Target, a Roadblock/LC7 family protein from the TACK group of archaea: MSVTQNVNENEEKLLNMILGEIPSSRVAIICDHEGNILWNSIRDNTTSYLTVDETKESLKRSIESWEKRDVLSEKIGKGKYAIVAYDKIKRITVPLPNNHLLFVSLEGEEFGNIQNIMTIVNWVEENMPL

Starting binder, a nanobody numbered sequentially along its chain: EVQLQESGGGLVQAGGSLRLSCAASGSITSGYIVGWYRQAPGKQREVVAVIFFRGYIDYVDSVKGRFTISRDNAKNTVYLQMNSLKPEDTAVYYCNVLPLSNPPAQEWGKGTLVTVSS

Co-folded model of the target and the binder:
Amino acid sequence: MSVTQNVNENEEKLLNMILGEIPSSRVAIICDHEGNILWNSIRDNTTSYLTVDETKESLKRSIESWEKRDVLSEKIGKGKYAIVAYDKIKRITVPLPNNHLLFVSLEGEEFGNIQNIMTIVNWVEENMPL
Amino acid sequence: EVQLQESGGGLVQAGGSLRLSCAASGSITSGYIVGWYRQAPGKQREVVAVIFFRGYIDYVDSVKGRFTISRDNAKNTVYLQMNSLKPEDTAVYYCNVLPLSNPPAQEWGKGTLVTVSS
């Protein structure tokens, strides 16, 4: 018997926690392994750098990259996060359970946002099963 | 390392109120996730309420509107105000702090028993 996965409300809570806790966060998205957006949260729309289509294509590229990174997991451990920094924004992706992907767009130059995001993600995985 | 001491548990009738306190041996103002968890007999420990690094607060659905987590940074103390208590709230309540560190090393209190009689 196959199990049909519905959209998980704990994933919505994760996005809300990230936006609530990370002032520089602009967009937080959870997508499935094919790049379909499941949850999307956006802090006020003061600047919109990418279109929806550009964002979806970027998510697909991130999924493909994570599939390649996972090949090394047997030797160096589970991949935790990836960051691509541009002049205006940082784009962070984090693999989640059930082959979902967390994406967060950040502005500003704070170093600690990555650790804060990962601490929130790890806390949710431990305390609010995804 | 931070040491935690819970207090305020006890026996209370359904519909009543209790306030739990968790005194920390050092500052837990920034750089910590602080929270209350509970474990009922025969059940796994579950999160009840949490305050994140910058003050974002969340609750498990079963206590929303009835419980309030807060902290007093000057006293290094976290509180859980528990109103409209129900028998299913009966559990040992634990305070937990999780520092922003790599690797993170969370600290638990010893627990305080809350019993809600019908």
């Amino acid at each position: 018997m196959s199990v049909t996965q519905n959209v998980n409300e704990n994933e919505e809570k994760l996005l809300n926690m990230i936006l609530g806790e990370i002032p520089s966060s602009r967009v937080a998205i959870i997508c499935d392994h094919e790049g379909n957006i499941l949850w999307n949260s956006i802090r006020d729309n003061t600047t919109s750098y990418l279109t929806v289509d550009e964002t979806k294509e970027s998510l697909k590229r991130s999924i493909e990259s994570w599939e390649k990174r996972d090949v090394l997991s047997e030797k160096i451990g589970k991949g935790k996060y990836a960051i691509v920094a541009y002049d205006k924004i940082k784009r962070i992706t984090v693999p989640l359970p059930n082959n979902h992907l967390l994406f967060v767009s950040l502005e500003g130059e704070e170093f600690g946002n990555i650790q804060n995001i990962m601490t929130i993600v790890n806390w949710v995985e431990e305390n609010m099963p995804l | 390392e931070v040491q935690l001491q819970e207090s305020g548990g006890g026996l209370v009738q359904a519909g009543g109120s209790l306030r739990l306190s968790c005194a920390a041996s050092g500052s837990i103002t920034s750089g910590y996730i602080v929270g209350w968890y509970r474990q009922a007999p025969g059940k796994q420990r579950e999160v009840v309420a949490v305050i994140f690094f910058r003050g974002y607060i969340d609750y498990v659905d079963s206590v929303k509107g009835r419980f309030t987590i807060s902290r007093d940074n000057a006293k290094n103390t976290v509180y859980l105000q528990m109103n409209s208590l129900k028998p299913e709230d009966t559990a040992v309540y634990y305070c937990n702090v999780l520092p922003l560190s790599n690797p993170p090393a969370q600290e638990w209190g010893k627990g305080t028993l809350v019993t809600v009689s019908s």

The site is largely helical. In the starting model, binder CDR2 lies against target M17, E21 and their neighbors, while CDR3 meets target Q115, N116 and T119. Binder residues from the framework, CDR1 and CDR2 surround target W123. All structures and binding outcomes here are computational predictions, not measurements. Each candidate is made from the incumbent, the best design so far, and compared with it.

The first candidate carries P104→S in CDR3 and ranks better. Neither side chain holds a steady contact with the target. Nearby, binder L98 gains packing against target T119 and binder L100 gains a backbone hydrogen bond to it, while binder L100 loses target Q115 and binder D58 loses target M17. Removing the proline ring may let the loop settle differently. This candidate becomes the incumbent.

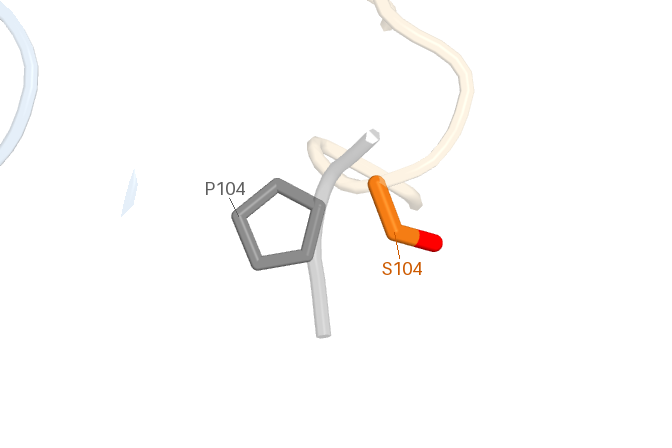
P104→S, with no target residue near enough to draw; close-ups show old side chains in gray, new ones in orange and target residues in blue. Throughout, dashed lines are the polar contacts of just the one model drawn; the text counts only contacts that most of the models share.

Y56→F in CDR2 is predicted to be harmless. The tyrosine packs against target N16 and M17 and makes a backbone hydrogen bond to target E21, whereas phenylalanine retains only M17. The hydroxyl appears dispensable, but its removal brings no gain and the incumbent stays.

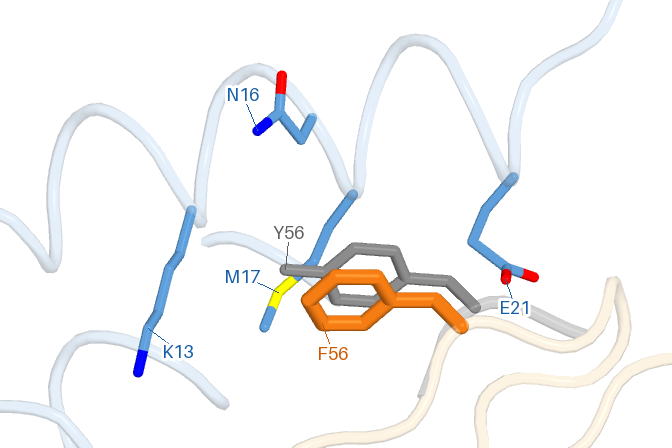
Y56→F beside target K13, N16, M17 and E21.

With I33→S, F52→L and L98→P together, the candidate ranks far worse and cannot be placed reliably on the target. All three original side chains touch target W123. Binder F52 also reaches target M17, E21 and I120, and binder L98 reaches target T119. Stripping nonpolar surface from around the tryptophan is a plausible cause, although no single edit can be blamed.

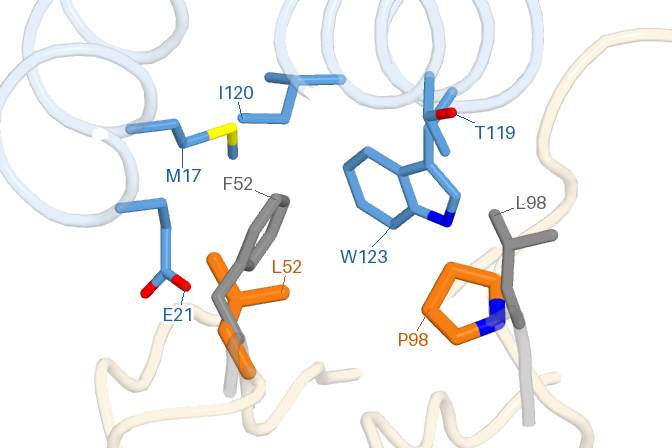
F52→L and L98→P, laid onto the incumbent's pose, with target M17, E21, T119, I120 and W123.

The combination I33→V, Y59→T and S101→R weakens the modelled interaction. In CDR1, the shorter valine only grazes target T119 and W123, where isoleucine rests against W123. Binder position 59 brushes target K13 either way, and the arginine loses the serine's faint contact with target Q115 and N116. Looser packing on the tryptophan may contribute, but the edits are not separated.

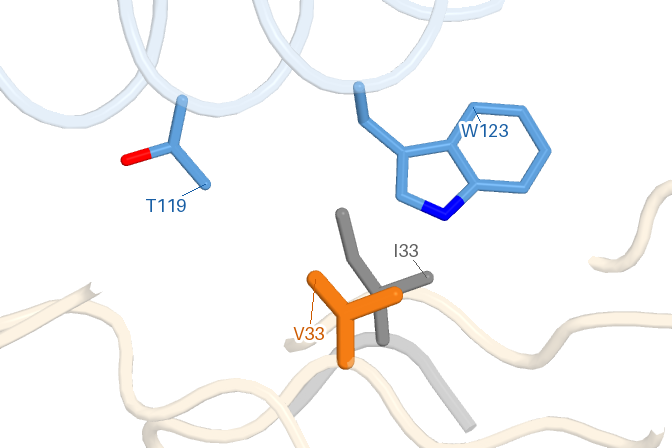
I33→V beside target T119 and W123.

I33→S, F52→V and G55→H are strongly disfavored by the calculation, which finds no dependable binding pose. Two large nonpolar neighbors of target W123 shrink at once. Histidine also adds bulk in CDR2 where glycine just reaches target E21, so lost packing and crowding are both possible explanations.

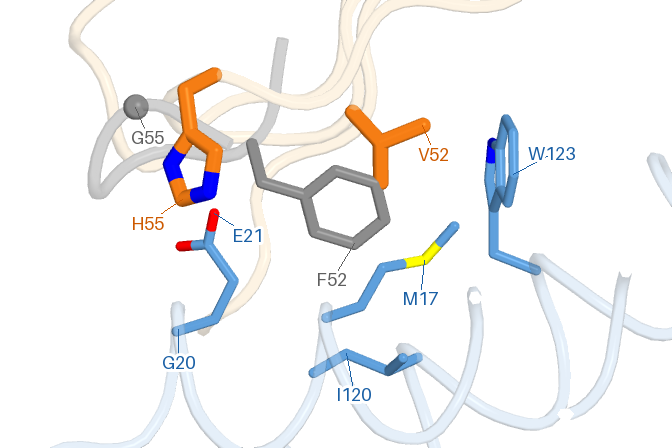
F52→V and G55→H with target M17, G20, E21, I120 and W123.

The set V50→I, R54→L and L100→F is predicted to be very harmful, leaving the complex uncertain. In the incumbent, binder V50 meets target W123, and binder R54 lies against target E21 and P23. Binder L100 nestles among target N116, T119 and I120. Larger side chains at 50 or 100 may not fit, though this candidate cannot distinguish among the three edits.

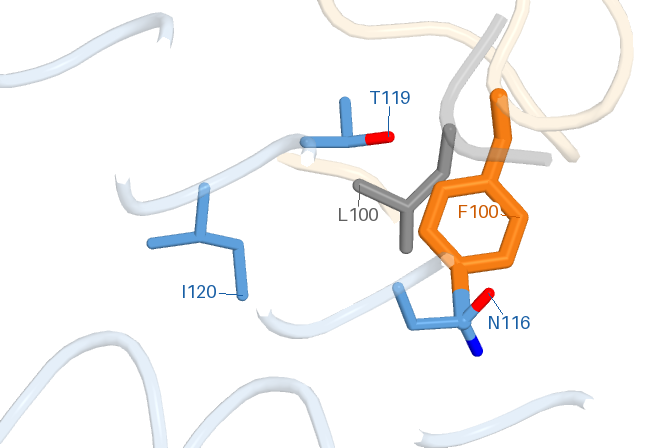
L100→F with target N116, T119 and I120.

A candidate bearing I33→A, Y56→F and L100→Y ranks worse. Alanine no longer reaches target W123. Binder Y100 packs against target N116 and hydrogen-bonds to it, but gives up the leucine's contacts with target T119 and I120, while binder P103 picks up T119. Binder F56 keeps the tyrosine's contacts and is predicted to be harmless alone, so suspicion falls on positions 33 and 100.

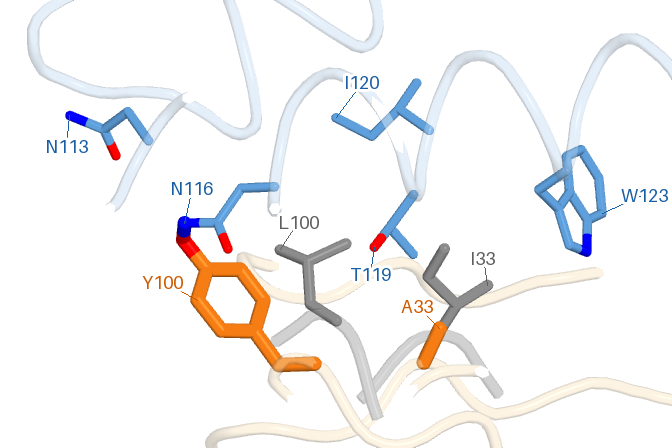
L100→Y and I33→A with target N113, N116, T119, I120 and W123.

V50→L, D58→W and L100→S together rank far worse, and no trustworthy pose emerges. The edits enlarge a neighbor of target W123, remove the charge that pairs with target K13, and put a small polar group where leucine covers target T119 and I120. Any of these could contribute.

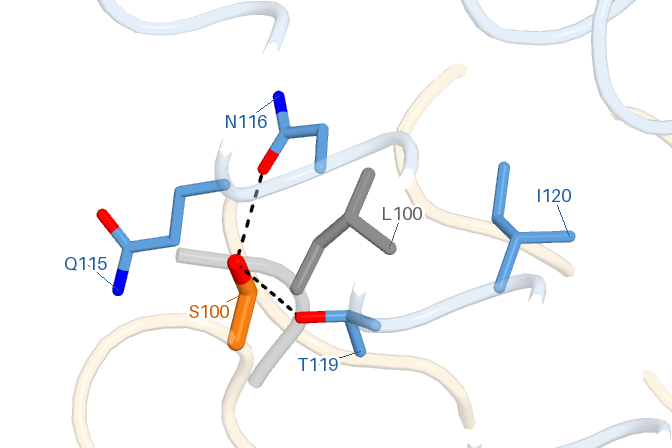
L100→S with target Q115, N116, T119 and I120.

The single edit V50→E in CDR2 is predicted to be severely harmful. The valine sits against target W123, and with glutamate the model has no reliable arrangement of the two proteins. A carboxylate here would probably lose its surrounding water without finding a compensating partner, which argues for a nonpolar side chain.

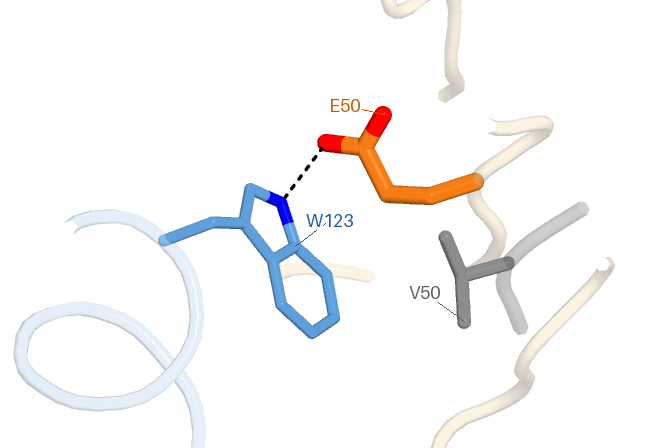
V50→E beside target W123.

P99→A in CDR3 leaves the ranking about level. The proline only skims target T119, and alanine has no steady contact. Binder L98 and L100 loosen their hold on target T119, and L100 also loses target N116. Meanwhile binder F53 gains target N116 and I120, and binder D58 gains target M17. These shifts may offset one another, and the edit is not kept.

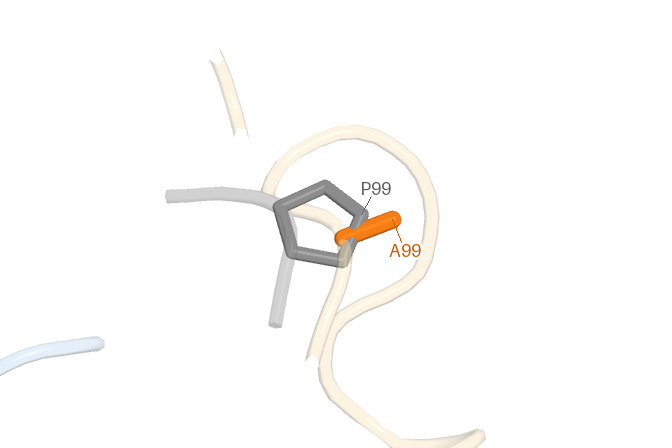
P99→A, with no target residue near enough to draw.

For Y56→V, the modelled interaction is essentially unchanged. Valine loses target N16 but packs against target M17, G20 and E21 and preserves the backbone hydrogen bond to E21. Elsewhere, binder F53 and D58 gain packing while binder L98 loses target T119. An aromatic ring seems unnecessary at 56, and the incumbent stands.

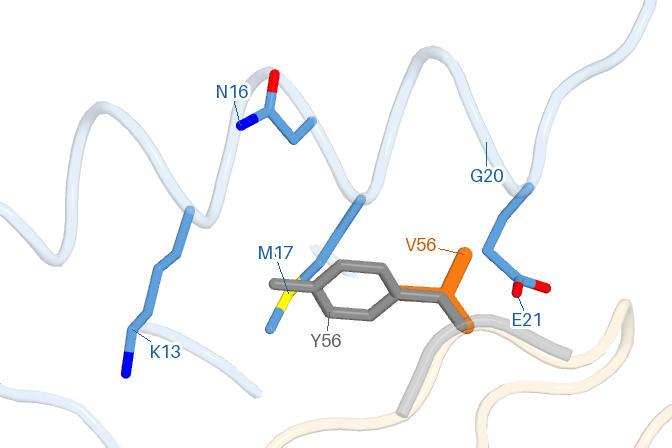
Y56→V with target K13, N16, M17, G20 and E21.

R54→T, Y59→I and P103→R are predicted to be neutral as a group. Binder T54 hydrogen-bonds to target E21 but loses target P23, and binder I59 has no steady contact. Binder R103 reaches target N122 and forms a salt bridge with target E126. Losses in CDR2, including the backbone hydrogen bond from binder F53 to target E21, may cancel that gain. None of the edits is carried forward.

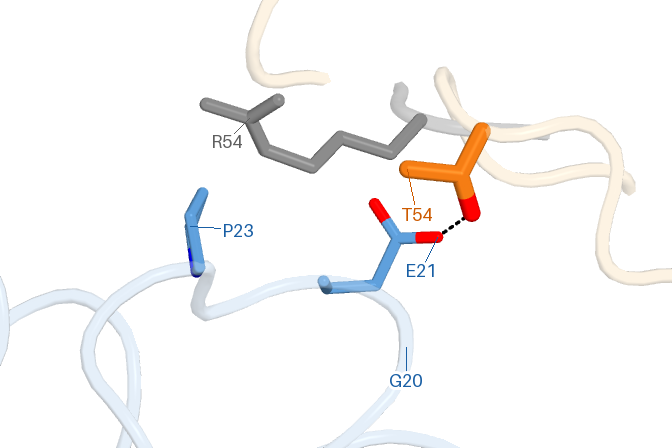
R54→T with target G20, E21 and P23.

With F52→Y, F53→G and Y56→R, all in CDR2, the modelled interaction gets stronger. Binder Y52 keeps target M17, E21 and W123 but loses I120. Glycine preserves the backbone hydrogen bond from 53 to target E21, which needs no side chain, and binder R56 only brushes target K13, N16 and M17. Binder P103 now packs against target Q115, while binder D58 loses its salt bridge to target K13. These contacts do not readily explain the gain or assign it to one edit. All three edits enter the new incumbent.

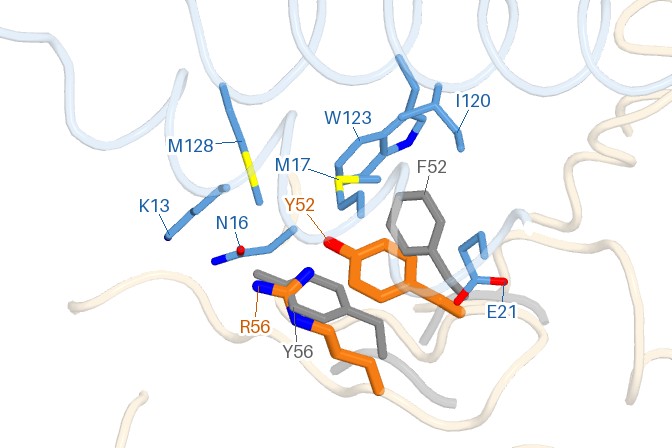
F52→Y and Y56→R with target K13, N16, M17, E21, I120, W123 and M128.

P103→T in CDR3 ranks far worse, with no dependable pose. The proline's only packing partner is target Q115, so the size of the drop suggests that its ring also helps shape the loop. The earlier tolerance of R103 comes in a different background and with new target contacts that may compensate.

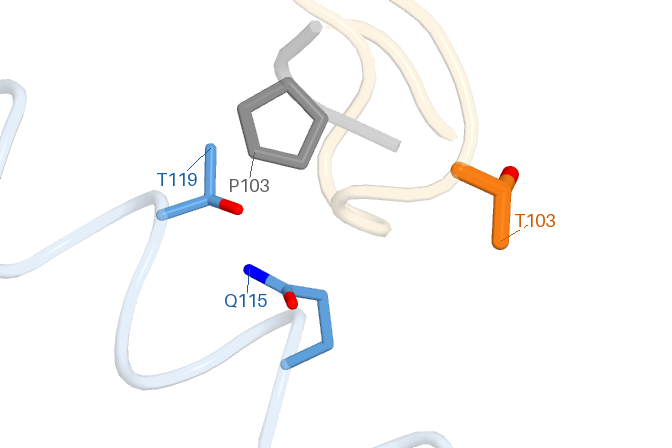
P103→T, laid onto the incumbent's pose, with target Q115 and T119.

The calculation is about indifferent to R54→L. Leucine gives up the arginine's packing against target E21 and P23 but keeps the backbone hydrogen bond to E21. The main chain thus seems to matter more than the charge, which also points toward positions 50 and 100 in the earlier candidate containing L54. The incumbent retains R54.

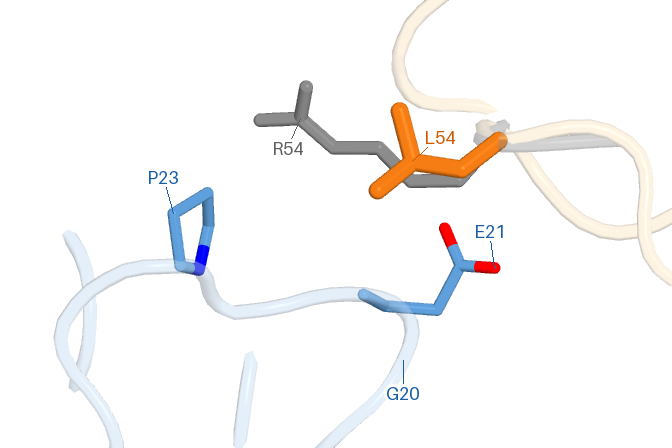
R54→L with target G20, E21 and P23.

Y52→F, which restores the starting residue, is predicted to be helpful. Both rings pack against target M17 and E21. Phenylalanine loses target W123, while binder R56 settles against target M17. The tyrosine hydroxyl has no identified hydrogen-bond partner on the target and may be costly to bury. The earlier CDR2 gain therefore probably comes from G53, R56 or both. This candidate becomes the incumbent.

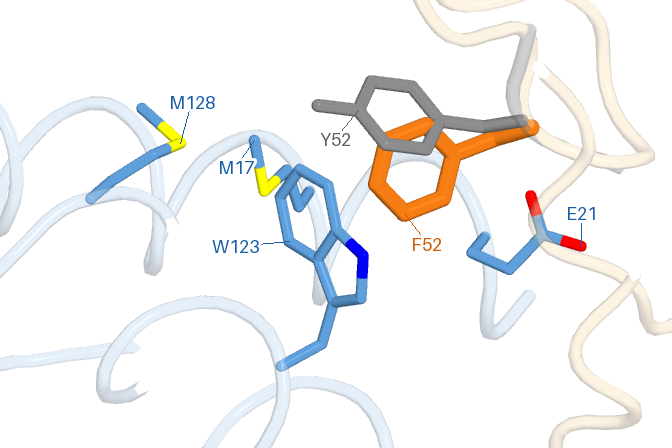
Y52→F with target M17, E21, W123 and M128.

P103→I is disfavored by the calculation. Isoleucine loses the proline's packing against target Q115 and only grazes target T119, and binder D61 comes close to the like-charged target E9. Nonpolar bulk does not substitute for proline here, consistent with a role for the ring in holding the loop.

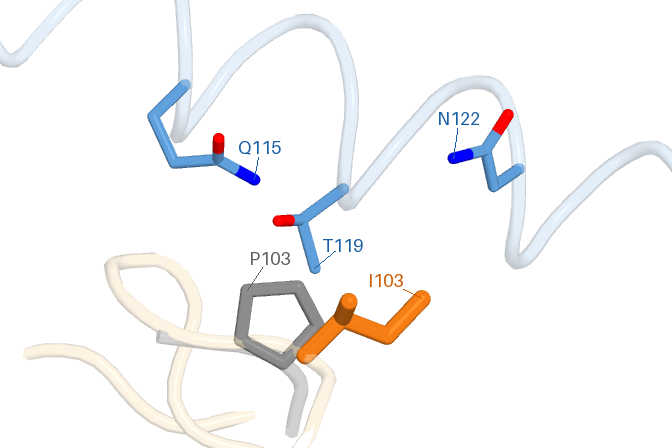
P103→I with target Q115, T119 and N122.

The best design overall carries F53→G, Y56→R and P104→S. It ranks far better than the start, and its interface is predicted with confidence.

Final binder: EVQLQESGGGLVQAGGSLRLSCAASGSITSGYIVGWYRQAPGKQREVVAVIFGRGRIDYVDSVKGRFTISRDNAKNTVYLQMNSLKPEDTAVYYCNVLPLSNPSAQEWGKGTLVTVSS

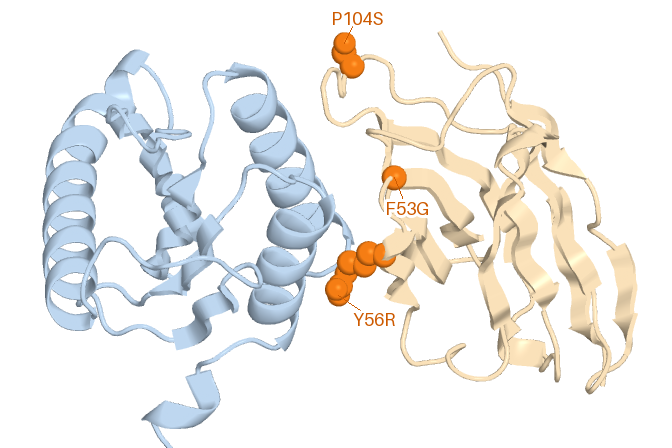
The final complex, with the target in pale blue, the binder in pale orange and side chains that differ from the start as orange spheres.

The predictions favor a nonpolar enclosure for target W123, formed by binder I33, V47, V50 and L98, with a hydrogen bond from binder Y37. Glutamate at 50 is strongly disfavored. Every candidate that shrinks 33 or replaces L100, which covers target N116, T119 and I120, ranks lower, though always alongside other edits.

On the target's M17 and E21 side, the calculation prefers phenylalanine to tyrosine at binder 52, and candidates with smaller residues there fare badly, again in combination. Binder 53 and 54 meet target E21 through backbone hydrogen bonds and tolerate different side chains, as does 56, with G53 and R56 favored as a pair. The salt bridge to target K13 appears dispensable. In CDR3, the predictions favor serine over proline at 104 and proline at 103 against target Q115, where threonine and isoleucine are best avoided.